The target was the acyl carrier protein from Actinomycetes.

Target sequence: MEPKTLSRQEIRATVVSALLATKPDQQAGALVDDETAIGGAGLGISSLNMLQALVRIEDSLGIVFDDRTVADAALHSVGSVVDLVEHVLAEQRR

Starting nanobody, numbered sequentially along the chain: QVQLVESGGGLVQAGGSLRLSCAASGSTSSIKLVGWYRQAPGKQRELVAAITSFGITAYADSVKGRFTLSRDNAKNTVYLQMNSLKPEDTAVYYCNVMGPDQYWGQGTQVTVSS

The predicted pose of the binder on its target:
């Protein structure tokens, strides 16, 4: 099966795992959803943590980010990161 | 197997500038993230700046606006330009690369006198 037909929920699970792995002493509860903020009021993910997470996501899903796509994505919530990943997966399925 | 050589450290007065270099050699094609960490005496090593293989940079709040990363892909070298240095920037600075494996340099001392 050539395309990875990942559901949004499966993509979100990968994204959340990558984000939390950048902060090993913090465990988010099971209530992480699309509205959960990336920054201080939510997961507390710094811009440095985000770069580490994106690299983890590339490895996990076999995708390649580029700087313009990441810069344009306005990554402020879990849902926005999931949207970015969905977009990149769709672009690379051709 | 990646080897990292940091350079550019030294003694500088507060308000001054230094440029650190991290030159990578060996199997460099798989490097995904290059980071600069620093460790002051008695403190934990902290990540202060990073650049991905796809060109996005990020900085710790404590250095934002004063430190700037750049990359010369032809030389496999990442530079950290450190401006407006403060005594609290005094530390050993380490280059780190991440890919399939993680590699560290041996560190370069930065000392900022008041």
């Amino acid at each position: 099966m050539e395309p990875k037909t990942l559901s949004r929920q499966e993509i979100r699970a990968t994204v959340v795992s990558a984000l939390l792995a950048t902060k090993p002493d913090q465990q988010a509860g099971a209530l992480v959803d699309d509205e959960t903020a990336i920054g201080g009021a939510g997961l507390g993910i710094s811009s440095l943590n985000m770069l580490q997470a994106l690299v983890r996501i590339e490895d996990s899903l076999g995708i390649v980010f580029d700087d313009r796509t990441v810069a344009d994505a306005a990554l402020h919530s879990v849902g926005s990161v999931v949207d970015l990943v969905e977009h990149v997966l769709a672009e690379q399925r051709r | 197997q990646v080897q990292l050589v940091e350079s550019g450290g030294g003694l500088v007065q507060a308000g001054g500038s230094l440029r650190l270099s991290c030159a990578a050699s060996g199997s460099t094609s798989s490097i995904k993230l290059v980071g600069w960490y620093r460790q002051a005496p008695g403190k934990q090593r902290e990540l202060v700046a990073a650049i991905t293989s796809f060109g996005i940079t990020a900085y710790a709040d404590s250095v934002k606006g004063r430190f700037t990363l750049s990359r010369d892909n032809a030389k496999n070298t990442v530079y950290l330009q450190m401006n407006s240095l403060k005594p609290e920037d005094t530390a050993v600075y380490y280059c780190n690369v991440m890919g399939p494996d993680q590699y560290w340099g041996q560190g370069t001392q930065v000392t900022v006198s008041s």

All structures and effects described here were predicted by computer, with outcomes judged at the binding interface rather than measured.

The first candidate carried T52→V in the binder's CDR2, and predicted binding was stronger. Threonine had packed against target L51, whereas valine reached both L51 and V55. Replacing a hydroxyl with a methyl group probably suited this nonpolar helical surface. Binder L33 also gained contact with L51, although binder F54 lost a backbone hydrogen bond to target D67. This candidate became the parent, the best design so far and the basis for further substitutions.

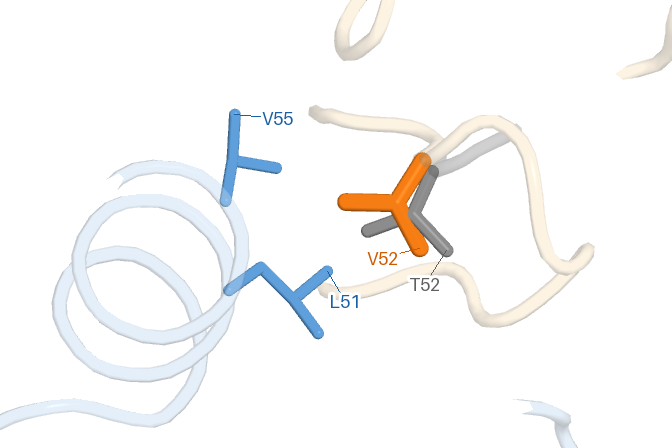
T52→V beside target L51 and V55, with the old side chain gray, the new one orange and target residues blue. The close-ups each come from a single predicted structure, whose polar contacts are dashed; the text goes by what most predictions agree on, which may be fewer bonds.

Combining K32→Y in CDR1 with I56→T in CDR2 was predicted to be severely damaging. In the parent, K32 lay against target V55, and I56 against L51, D67 and V70. The candidate could not be docked reliably. Threonine may have offered too little nonpolar surface, but either substitution could have been responsible.

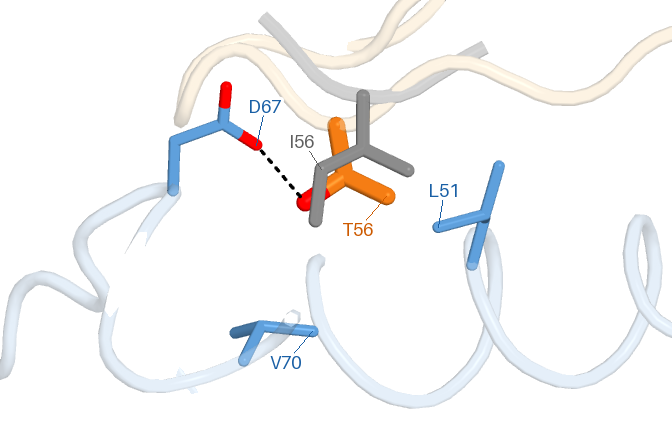
I56→T with target L51, D67 and V70.

The CDR2 pair I56→R and Y59→I was predicted to be tolerated. Arginine gave up target L51, kept V70, reached A71 and formed a salt bridge with D67, so a charge pair may have offset lost packing. Binder position 59 remained peripheral, with isoleucine grazing target L48 where tyrosine had grazed S47 and L48. With no clear gain, the parent was kept.

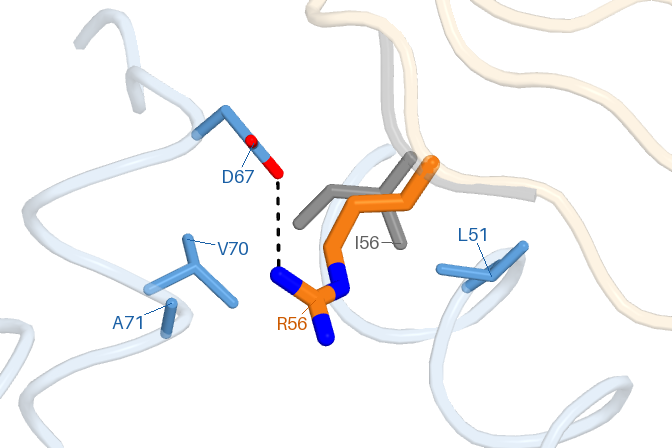
I56→R with target L51, D67, V70 and A71.

When K32→Y was paired with T57→E in CDR2, computed binding went down sharply. K32 had rested on target V55 and T57 had only brushed L51, but no dependable arrangement emerged for their replacements. Removing a positive charge and adding a negative one may have been unsuitable near this acidic surface.

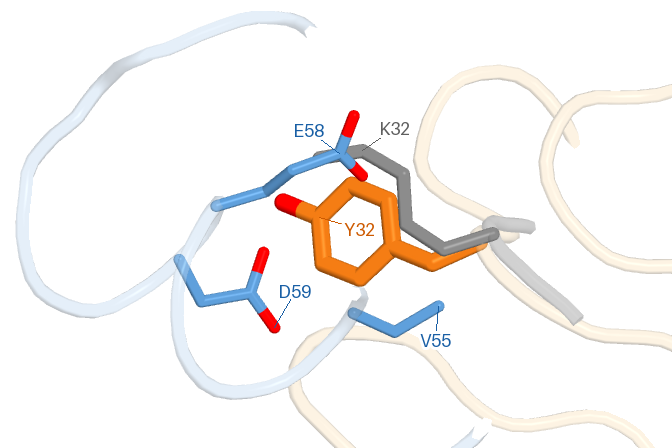
K32→Y, overlaid on the parent's pose, with target V55, E58 and D59.

With F54→E in CDR2 and P100→F in CDR3, predicted binding was much weaker. The binder's F54 ring had covered target L54, E58, F65, D66 and V70, while P100 scarcely reached D59. The new complex was too uncertain to interpret. A carboxylate among acidic and nonpolar residues was a plausible cause, though its effect was not isolated.

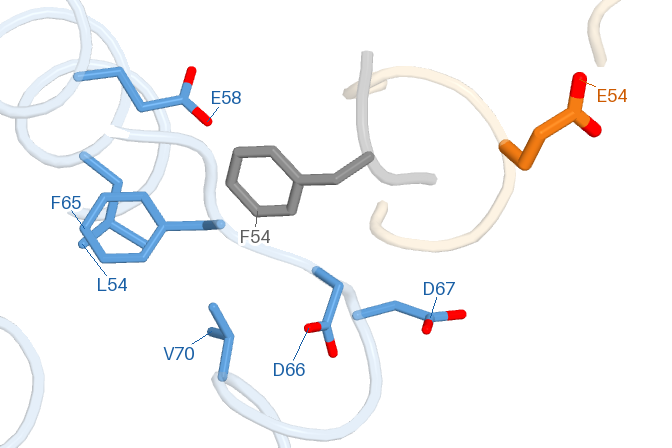
F54→E, overlaid on the parent's pose, with target L54, E58, F65, D66, D67 and V70.

The single substitution P100→H was predicted to weaken binding. Proline's faint contact with target D59 disappeared, and histidine found no consistent partner. So small a change in contacts did not explain the result.

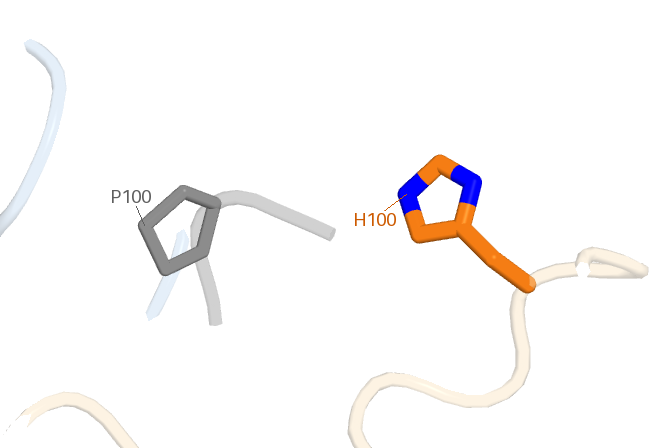
P100→H, with the parent overlaid on the new pose and no target residue near enough to draw.

K32→R together with Y59→L left computed binding essentially unchanged. Arginine preserved lysine's packing on target V55 and added a salt bridge with E58, while leucine only skimmed L48. Contact with target D67 passed from binder I56 to F54. The extra charge pair brought no net benefit in this combination, and the parent stayed.

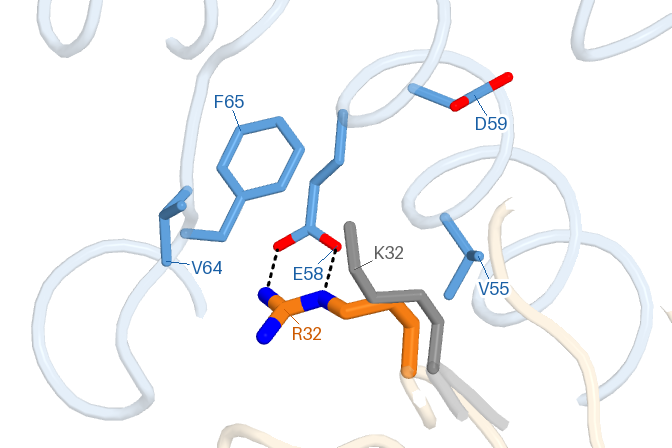
K32→R with target V55, E58, D59, V64 and F65.

On its own, T57→F was predicted to be highly damaging. Threonine had made only glancing contact with target L51, yet the phenylalanine variant had no credible docked position. The contacts offered no explanation, though the bulky ring may have disturbed CDR2. This sensitivity also meant that the earlier K32→Y, T57→E result could not simply be blamed on position 32.

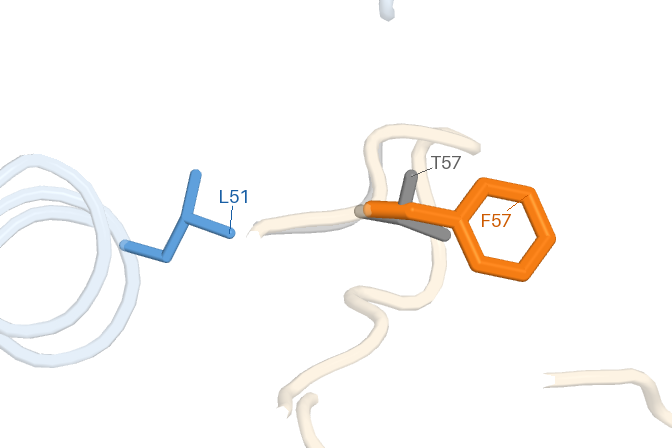
T57→F beside target L51.

The combination of F54→Y and D101→V in CDR3 was predicted to strengthen binding greatly. Tyrosine retained target F65, D66 and V70, left L54 and E58, and gained D67, while binder I56 lost L51. A ring with a polar tip may have suited this partly acidic loop and helix region. Neither aspartate nor valine at binder position 101 touched the target steadily, although removing a negative charge could have eased longer-range repulsion. The contributions could not be separated, and both substitutions passed into the new parent.

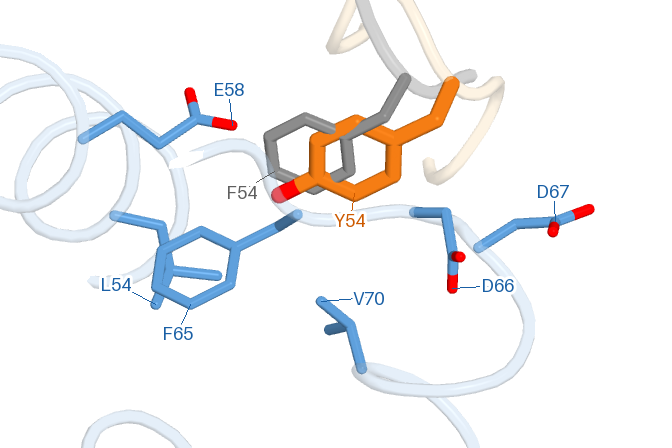
F54→Y with target L54, E58, F65, D66, D67 and V70.

Computed binding held about level with P100→E, which was not retained. Like histidine before it, glutamate lacked proline's marginal contact with target D59 and made no stable replacement. That contact therefore seemed dispensable, and the different outcomes of the two substitutions remained unexplained.

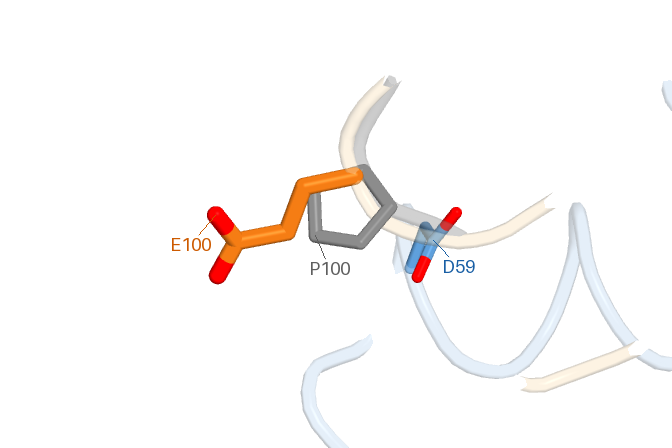
P100→E with target D59.

A50→M in CDR2 made predicted binding far weaker. Alanine had lightly touched target L48 and L51, whereas methionine packed against both and against Q52. However, two binder framework residues lost their hold on Q52: Y37 its hydrogen bond and L47 its packing. The longer side chain apparently intruded on interactions worth more than those it added.

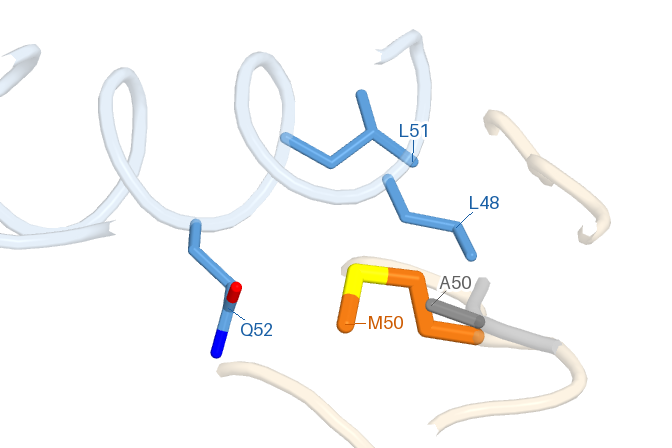
A50→M with target L48, L51 and Q52.

For K32→T with A58→G in CDR2, computed binding fell steeply. Lysine had contacted target V55, and alanine had nestled against S47, L48 and L51. The candidate's placement was unreliable. Both substitutions shortened contacting side chains, and glycine may also have loosened the backbone, but neither was tested alone.

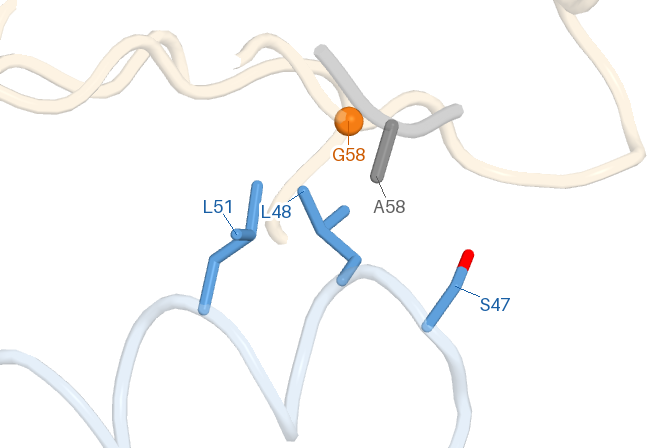
A58→G with target S47, L48 and L51.

L33→Y in CDR1, accompanied by I56→L, gave weaker predicted binding. Binder L33 had packed on target L51, Q52 and V55. Tyrosine kept the latter two and hydrogen-bonded to Q52, but lost L51. Leucine at position 56 preserved isoleucine's contacts with target D67 and V70, which pointed tentatively to position 33 as the source of the decline.

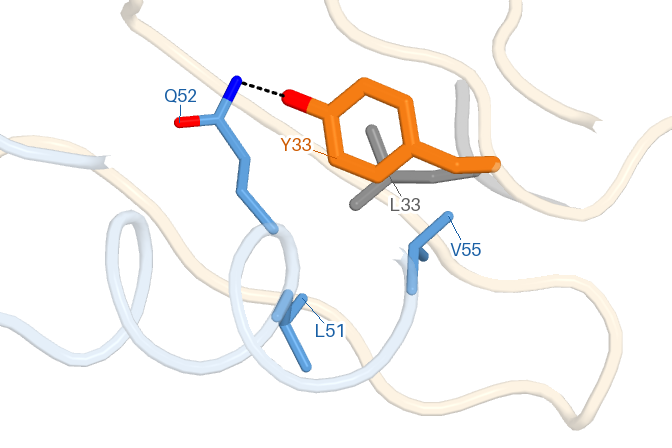
L33→Y with target L51, Q52 and V55.

Computed binding also went down with M98→L in CDR3. Methionine had spanned target V55 and R56, whereas leucine touched only V55. The branched side chain probably lacked the reach and flexibility to cover both.

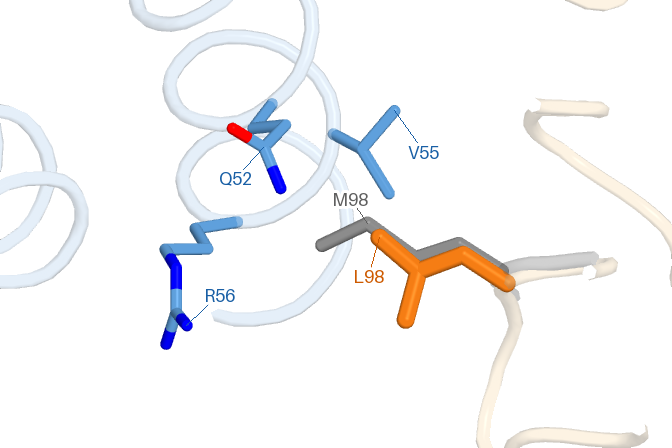
M98→L with target Q52, V55 and R56.

L33→R was predicted to weaken binding substantially. Arginine formed salt bridges with target E58 and D59 but abandoned leucine's packing on L51, Q52 and V55. Binder K32 also lost V55, and Y37 lost its hydrogen bond to Q52, although I56 regained L51. The charge pairs apparently could not repay the disruption along the target helix.

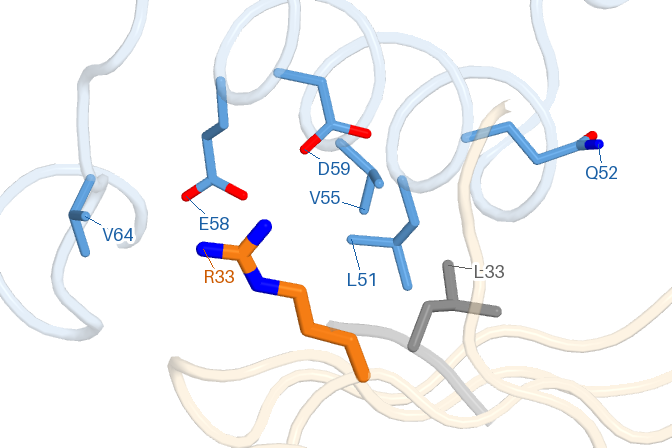
L33→R with target L51, Q52, V55, E58, D59 and V64.

Pairing L33→W with Y59→T was predicted to be strongly damaging. Tryptophan contacted the same target residues as leucine, L51, Q52 and V55, and threonine grazed S47 and L48 as tyrosine had. Binder I56 regained L51. These contacts did not account for the loss, though an oversized ring may have fitted poorly.

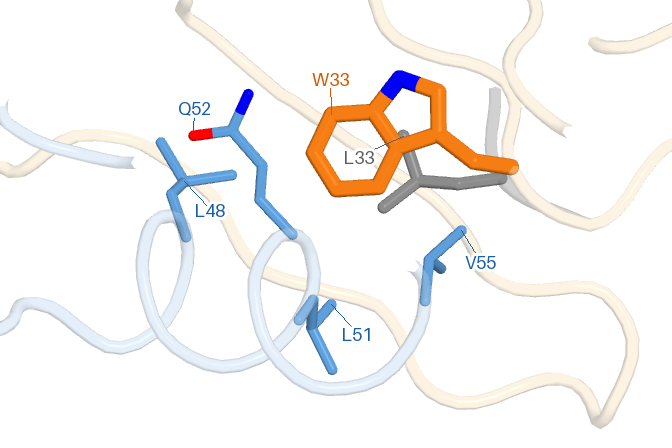
L33→W with target L48, L51, Q52 and V55.

The best design overall thus carried T52→V, F54→Y and D101→V. Its predicted binding was much stronger than that of the starting nanobody, and its interface was modelled with moderate confidence.

Final sequence: QVQLVESGGGLVQAGGSLRLSCAASGSTSSIKLVGWYRQAPGKQRELVAAIVSYGITAYADSVKGRFTLSRDNAKNTVYLQMNSLKPEDTAVYYCNVMGPVQYWGQGTQVTVSS

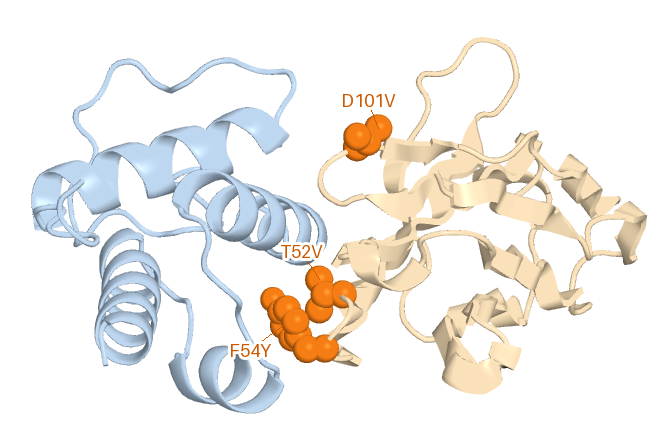
The whole final complex, with the target pale blue, the binder pale orange and the side chains changed from the start as orange spheres.

For this target, the predictions favored closely fitting, mostly nonpolar side chains along the helical face formed by L48, L51, Q52 and V55. On the binder, that meant leucine at 33, valine at 52, alanines at 50 and 58, and methionine at 98 reaching to target R56, with framework Y37 and L47 engaging Q52. The target's F65, D66, D67 and V70 called for an aromatic ring at binder position 54, best seen as tyrosine alongside V101, supported by isoleucine or arginine at 56. Position 32 fared best with a long, basic side chain against target V55, although it was never varied alone.

The predictions argued against extra bulk at binder positions 33, 50 and 57, a shorter branched side chain at 98 and histidine at 100. Less certainly, they disfavored acidic residues at 54 and 57 and glycine at 58. New salt bridges were at best neutral in the candidates that carried them, and gave no reason to sacrifice packing on the central helix.